Biochemist: The target is a DUF4440 domain-containing protein from Arthrobacter.

Its sequence is: MENELVELETAGWHALSTGPEEATAFYSEVLAREPVMMLTNGLRIADRRQVIESMGGPPWSAFEIIDPEESYLGPDVGVLSYKVRADRDGTPYTALLSSVYAKEDGEWKLALHQHTPY

The starting nanobody, numbered sequentially along its chain, is: QLQLVESGGGLVQAGGSMRLSCAASGSISLDILGWHRQAPGKQRELVAAISNTDSYYDDSVKGRFTISRDNTKNTVYLQMNSLKVEDTAVYYCARLPFQDINDADYWGQGTQVTVSS

Folding the sequences together gives this model.
């Protein structure tokens, strides 16, 4: 309960910052059976295999999770919100993030993830 | 290594239509794909992107351009209608990473589209 969602989200950013094999391995385990990803500019991805395969881009050079807040709607559903400040090869990125985690077979899985760039 | 080859560009009158194609050297069925363009003296900008479940369009082309894909032919298309002089650019097909669809990890060589008034 305490900080579990922040820890999972942070591990995801580390995987995305390491390389494509680590990113795909992490999200193969952490994504829900039917995830929904809302990317920048409004593109929605709801195909689990496509989400996993598309993690193969250039890794982030740096990231900082700012002001994370967990809110639980019940014992099996949690919402994480935060700001991110990140960099990829000298190109800065800032966004508001929301993630919904839900338990599947007793494990927290990422069910919804949305970026709101600013 | 994935290769992307664009075709279908050329000269067209304003108000006309053109269809660009992007042939991939291998399976693209799980890839997020897009079209970028670069006008003279400008940076590349994302024009359209497509996942298996959705499509995105830049506001400047919404309602005029349509992105589509044929996974059995490993091909992505950009249908461009009601073309404007401002659409003149080199158009690039790209594979887009999940975490940032405004950047690409594989680029084609580009195809020129020139819209004359």
């Amino acid at each position: 309960m305490e900080n579990e969602l922040v820890e999972l989200e942070t591990a995801g950013w580390h995987a995305l910052s390491t390389g494509p094999e680590e990113a795909t391995a992490f999200y193969s385990e952490v994504l829900a059976r039917e995830p929904v990803m809302m990317l920048t500019n409004g593109l929605r991805i709801a195909d689990r295999r496509q989400v996993i395969e598309s993690m193969g881009g250039p890794p982030w050079s740096a990231f900082e999770i700012i002001d994370p807040e967990e809110s639980y709607l019940g014992p099996d559903v949690g919402v994480l919100s935060y700001k991110v400040r990140a960099d990829r090869d000298g190109t800065p990125y800032t966004a508001l993030l929301s993630s919904v985690y839900a338990k599947e077979d007793g494990e927290w899985k990422l069910a919804l993830h949305q970026h709101t760039p600013y | 290594q994935l290769q992307l080859v664009e075709s279908g560009g050329g000269l067209v009158q304003a108000g006309g239509s053109m269809r660009l194609s992007c042939a991939a050297s291998g399976s693209i069925s799980l890839d997020i794909l897009g079209w970028h363009r670069q006008a003279p003296g400008k940076q590349r900008e994302l024009v359209a992107a497509i996942s298996n479940t959705d499509s995105y369009y830049d506001d400047s082309v919404k309602g005029r351009f349509t992105i589509s894909r044929d996974n059995t032919k490993n091909t992505v298309y950009l249908q461009m209608n009601s073309l404007k002089v401002e659409d003149t650019a080199v158009y690039y097909c790209a594979r887009l990473p999940f975490q940032d669809i405004n950047d690409a990890d594989y680029w084609g060589q580009g195809t020129q589209v020139t819209v004359s008034s």

Structural biologist: All structures and binding effects discussed here are computed predictions, not measurements.

Biochemist: What does T53E do in the binder's CDR2?

Structural biologist: Predicted affinity is about unchanged, so the starting design remains the baseline. Threonine hydrogen-bonds to the backbone of target R44 and A46. Glutamate keeps the A46 bond and touches target I45, while binder D100 loses its salt bridge to target R88. The gains and losses may roughly cancel.

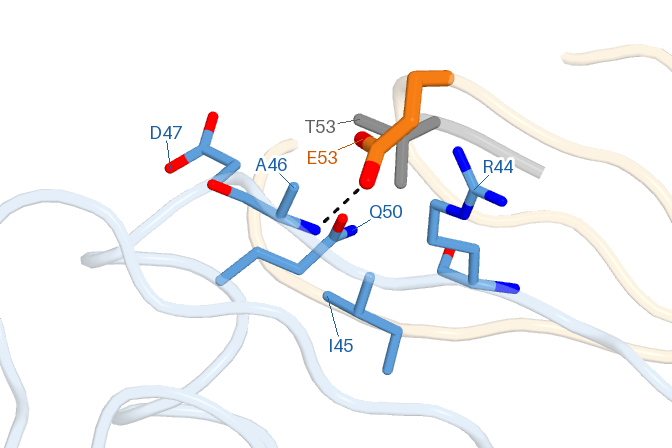
T53E is shown near target R44, I45 and A46, with the old side chain gray, the new one orange and target residues blue. Here and below, any dashes link polar atoms that lie close in one sampled model; the text counts only contacts that most of the models share.

Biochemist: What about S51Q+S55Y+D100Q?

Structural biologist: Predicted affinity falls sharply. In the baseline, binder S51 sits against target L43 and bonds to the R44 backbone, binder S55 grazes L43, and binder D100 pairs with target R88. The variant cannot be placed reliably, so its contacts are unknown. Added bulk or lost charge could be responsible.

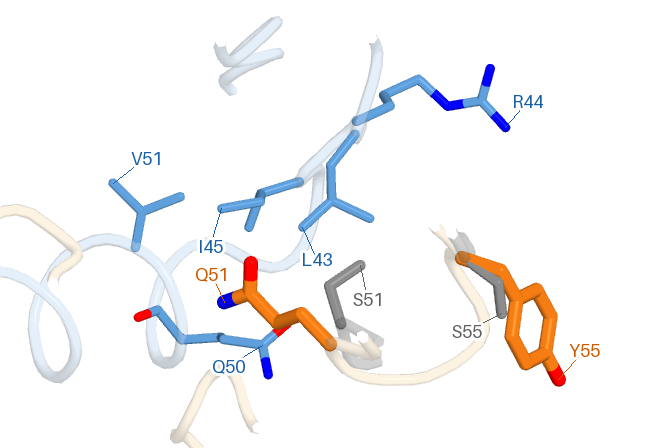
S51Q and S55Y appear near target L43, R44 and I45, with the variant laid onto the earlier design's pose.

Biochemist: And N52Y alone?

Structural biologist: It is predicted to weaken binding greatly. Asparagine hydrogen-bonds to target D47 and, through its backbone, to target Q50. The tyrosine design's placement is uncertain, so I can only infer that a large ring fits this polar spot poorly.

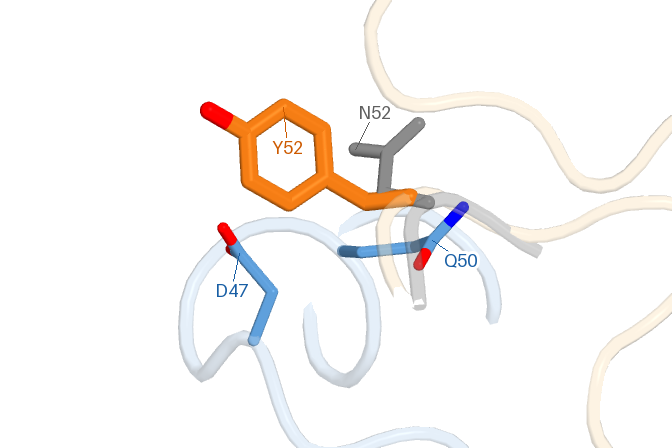
N52Y is shown beside target D47 and Q50.

Biochemist: What happens with Q99E, in CDR3?

Structural biologist: Predicted affinity rises, and this design becomes the baseline. Glutamine rests against target L16 and W60; glutamate lies against target W60, Y93 and H115 and forms a salt bridge with R88. Binder D100 gives up its own bridge to that arginine, instead bonding to target T40 and touching P117. Position 99 seems the better place to present a negative charge.

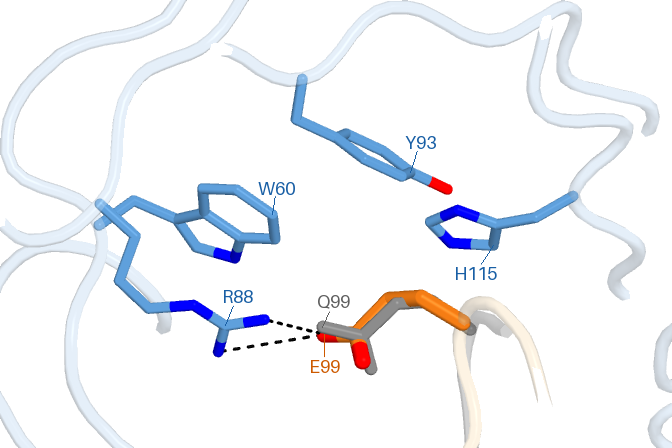
Q99E appears among target W60, R88, Y93 and H115, with the old binder laid onto the new pose.

Biochemist: How does S51T+S55T+D100N fare on top of that?

Structural biologist: It is predicted to strengthen binding greatly, and these edits join Q99E in the baseline. Binder 51 trades target L43 and R44 for I45, a plausible partner for threonine's methyl group. Binder 55 still only brushes target L43. Binder N100 stays against target T40 and P117 without the hydrogen bond, and removes a negative charge next to binder E99. Elsewhere, binder N52 gains a bond to target Q50, and binder R95 to the backbone of target E53. No single edit can take the credit.

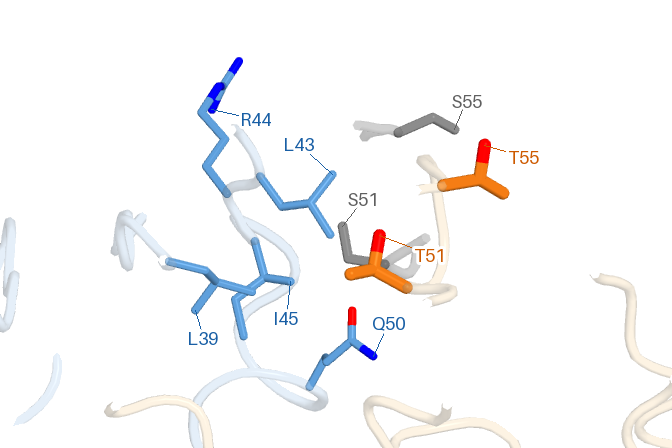
S51T and S55T are shown with target L43, R44 and I45.

Biochemist: What if E99Q restores the glutamine?

Structural biologist: Predicted affinity falls steeply. Glutamine touches target L16, W60 and H115, and its backbone bonds to Y93 and H115, but the salt bridge to target R88 is gone. The two side chains are similar in size, so the comparison in both directions points to the charge.

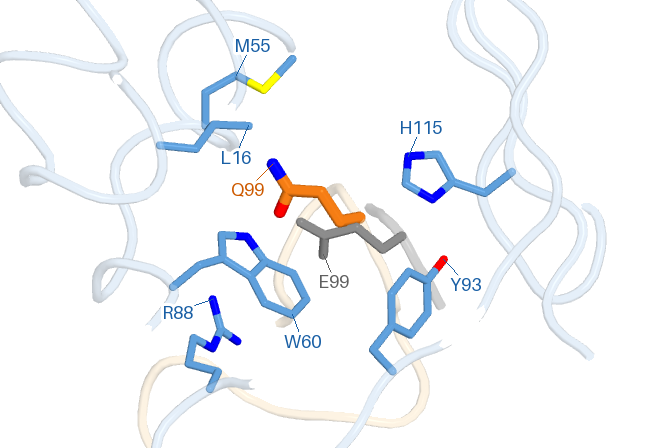
E99Q is shown among target L16, W60, R88, Y93 and H115.

Biochemist: What does Y56T+N100H+I101Q give?

Structural biologist: A large fall in predicted affinity. Binder 56 keeps target L43 but loses N41. Binder 100 moves from target T40 and P117 to Y93, and binder 101 loses target L39 and its backbone bond to T40. The hold on target residues 39 to 41 seems to loosen, though the edits' effects can't be separated here.

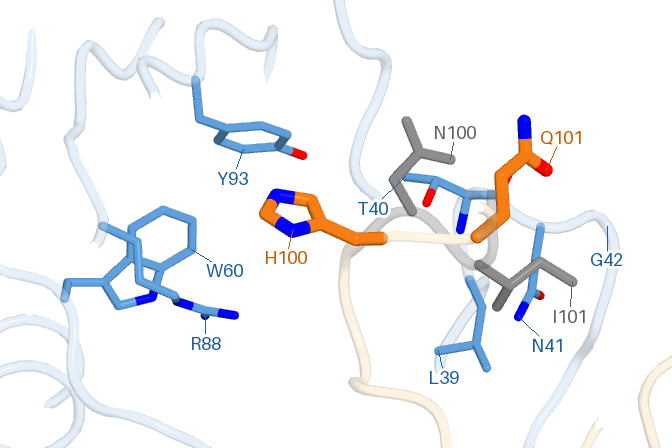
I101Q and N100H appear with target L39, T40, N41 and Y93.

Biochemist: And N100S+I101V+D105N?

Structural biologist: That is predicted to weaken binding substantially. Serine leaves target T40 and P117 and merely skims R88. Valine keeps target N41 but loses L39 and T40, and binder 105 now hardly reaches target P58. The smaller side chains at 100 and 101 may leave the surface underfilled, but any of the edits could contribute.

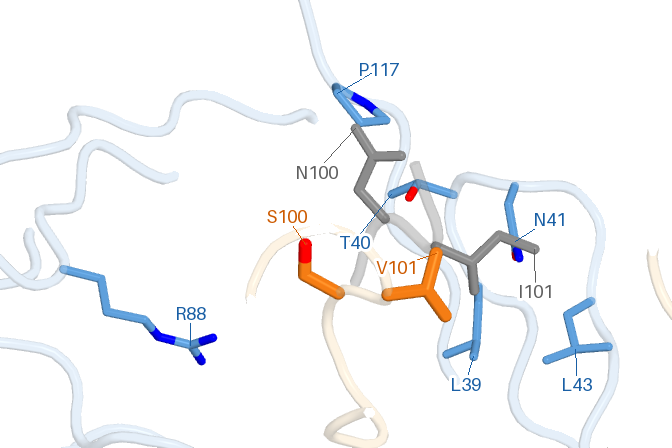
I101V and N100S appear with target L39, T40, N41, R88 and P117.

Biochemist: Back in CDR2, how does T53D compare with the baseline?

Structural biologist: Predicted affinity falls. In this baseline, threonine has no lasting contact with the target, whereas aspartate touches target I45 and A46 and bonds to the backbone of A46 and D47. Those gains don't explain the result. The cost may lie elsewhere, as binder N52 loses a bond to target Q50 and binder Y106 leaves target P58.

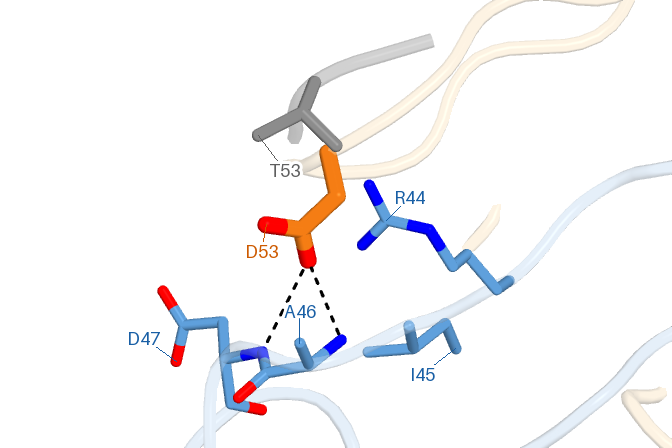
T53D is shown alongside target R44, I45, A46 and D47.

Biochemist: What is the effect of R95K?

Structural biologist: It is predicted to weaken binding. Arginine hydrogen-bonds to the backbone of target E53, while lysine only grazes target G57. The positive charge is preserved, which suggests that arginine's reach and bonding geometry matter.

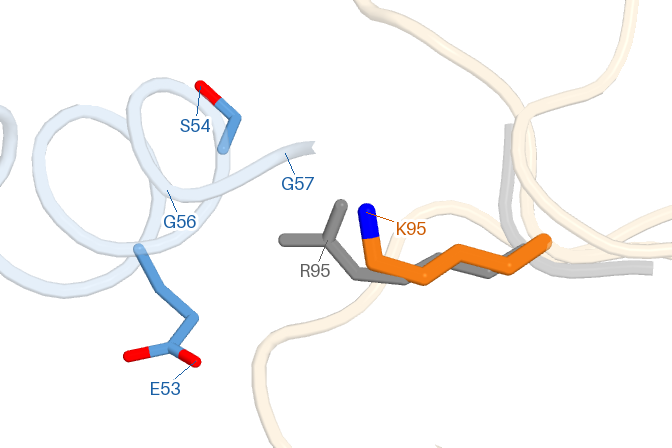
R95K is shown near target E53, S54, G56 and G57.

Biochemist: How about D31A+Y56A+Y106V?

Structural biologist: Predicted affinity falls a long way. Binder A31 keeps the backbone bond to target Q50 and removes a like charge near target E53, which might be expected to help. However, binder 56 loses target N41, and binder 106 loses target P58. Removing the tyrosine rings probably outweighs any relief.

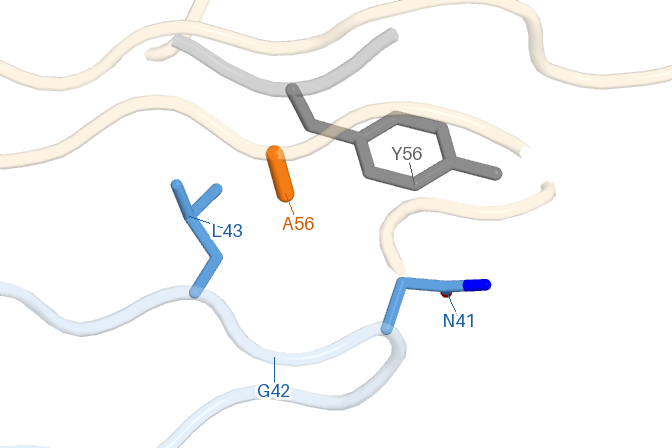
Y56A is shown beside target N41, G42 and L43.

Biochemist: What does Y56I do by itself?

Structural biologist: It is predicted to weaken binding greatly. Isoleucine touches target N41 and L43 just as tyrosine does, so the local partners don't explain it. Binder N52 loses a bond to target Q50 and binder N100 leaves target T40, so perhaps the flat ring helps seat the wider interface.

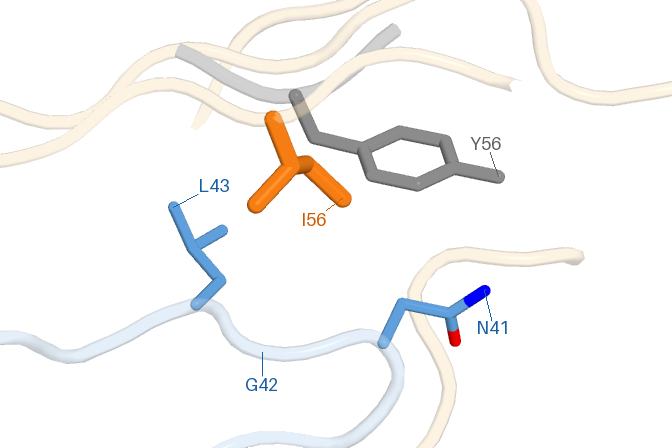
Y56I is shown beside target N41, G42 and L43.

Biochemist: And Y106R?

Structural biologist: Predicted affinity falls sharply. Tyrosine lies against target P58, while arginine finds no stable partner. Aromatic faces stack well on proline rings, which may be why neither arginine nor the earlier valine keeps this contact.

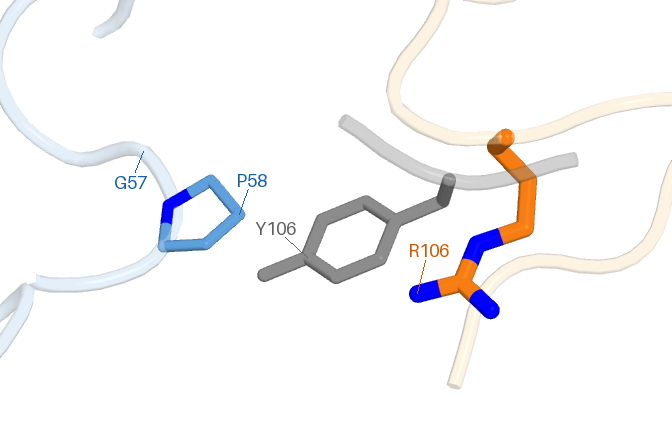
Y106R appears with target G57 and P58.

Biochemist: In CDR1, what comes of L30T?

Structural biologist: The edit is predicted to weaken binding. Both residues touch target R49, Q50 and E53 and bond to Q50 through their backbone, so the contacts offer no clear cause. Leucine may better cover the nonpolar stems of those long side chains.

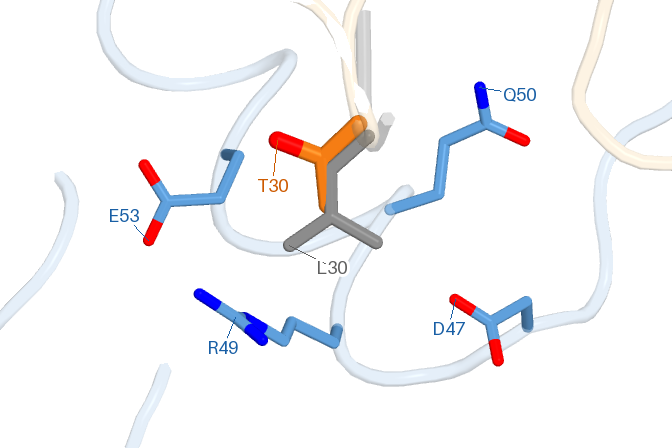
L30T is shown with target R49, Q50 and E53.

Biochemist: How does R95T turn out?

Structural biologist: There is a large fall in predicted affinity. The bond to the backbone of target E53 disappears, and threonine makes no lasting contact in its place. This fits the idea that reach matters, since the longer, still charged lysine costs less.

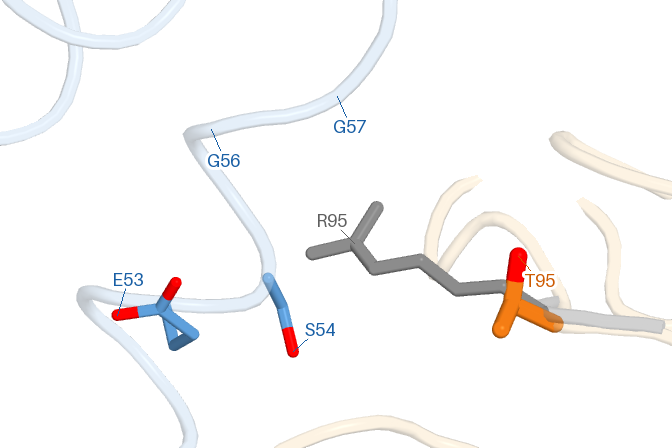
R95T is shown near target E53, S54, G56 and G57.

Biochemist: What about I101L?

Structural biologist: Predicted affinity falls steeply. Isoleucine fits against target L39, T40 and N41. Leucine keeps L39 and the backbone bond to T40, but its packing shifts from T40 and N41 to target L43. Binder N100 also leaves target T40. Since isoleucine and leucine are isomers, the position of the branch appears to matter.

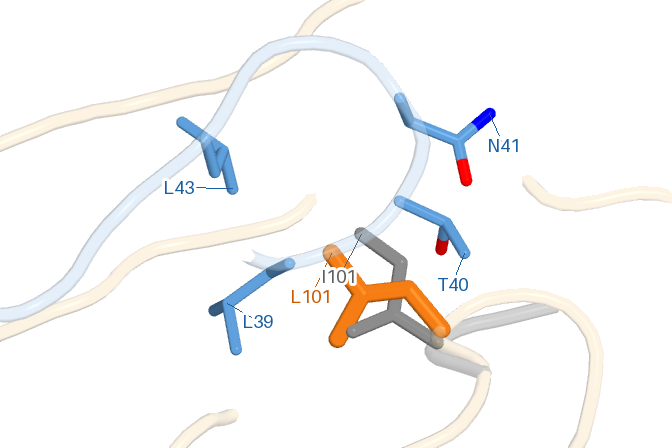
I101L appears among target L39, T40, N41 and L43.

Biochemist: And I101Q on its own?

Structural biologist: It is predicted to weaken binding greatly. Glutamine touches target L39 and N41 and hydrogen-bonds to T40 and the backbone of T40 and N41, but lacks isoleucine's packing against T40. The new bonds may not repay the cost of taking an amide out of water. With the leucine and valine designs, this suggests a need for isoleucine's particular shape.

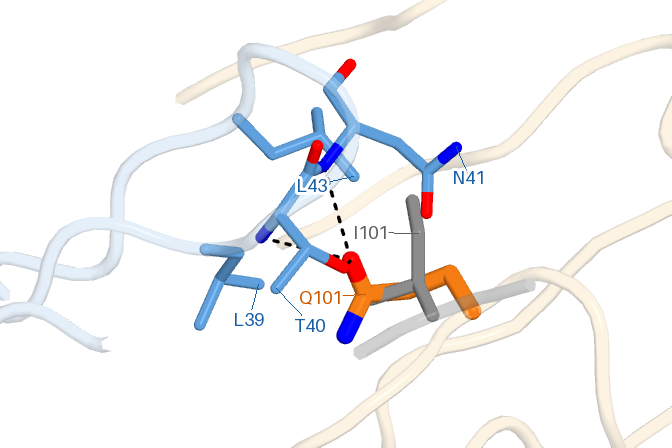
I101Q appears among target L39, T40, N41 and L43.

Biochemist: Which design is best overall?

Structural biologist: The one carrying S51T+S55T+Q99E+D100N. Its predicted affinity is far above that of the starting design, and its interface is modelled with confidence.

Its sequence is: QLQLVESGGGLVQAGGSMRLSCAASGSISLDILGWHRQAPGKQRELVAAITNTDTYYDDSVKGRFTISRDNTKNTVYLQMNSLKVEDTAVYYCARLPFENINDADYWGQGTQVTVSS

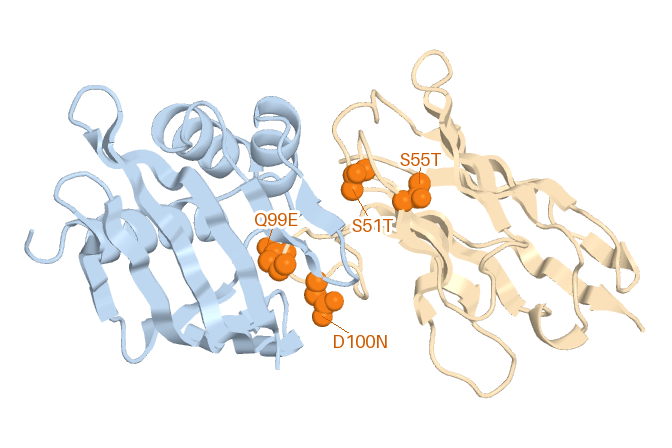
The whole final complex is shown with the target pale blue, the binder pale orange and the side chains that differ from the start as orange spheres.

Biochemist: So what does this target want from a binder?

Structural biologist: In CDR3, the predictions favor glutamate at 99 to pair with target R88, and isoleucine at 101 to fit target L39, T40 and N41. They also favor arginine at 95, reaching the backbone of target E53, and tyrosine at 106 against target P58. Binder F98 lies on target M37, S54, M55 and H115, though no edit tests it.

In the other binder loops, they favor leucine at 30 and asparagine at 52 around target Q50, and tyrosine at 56 over target N41 and L43. Threonines at binder 51 and 55 and asparagine at 100 are supported only as a set.

The predictions argue against neutralizing binder 99, placing a bulky ring at 52 or aspartate at 53, and replacing the tyrosines at 56 and 106. Even close substitutions such as R95K and I101L lower predicted affinity, and extra hydrogen bonds do not appear to make up for a side chain that fits.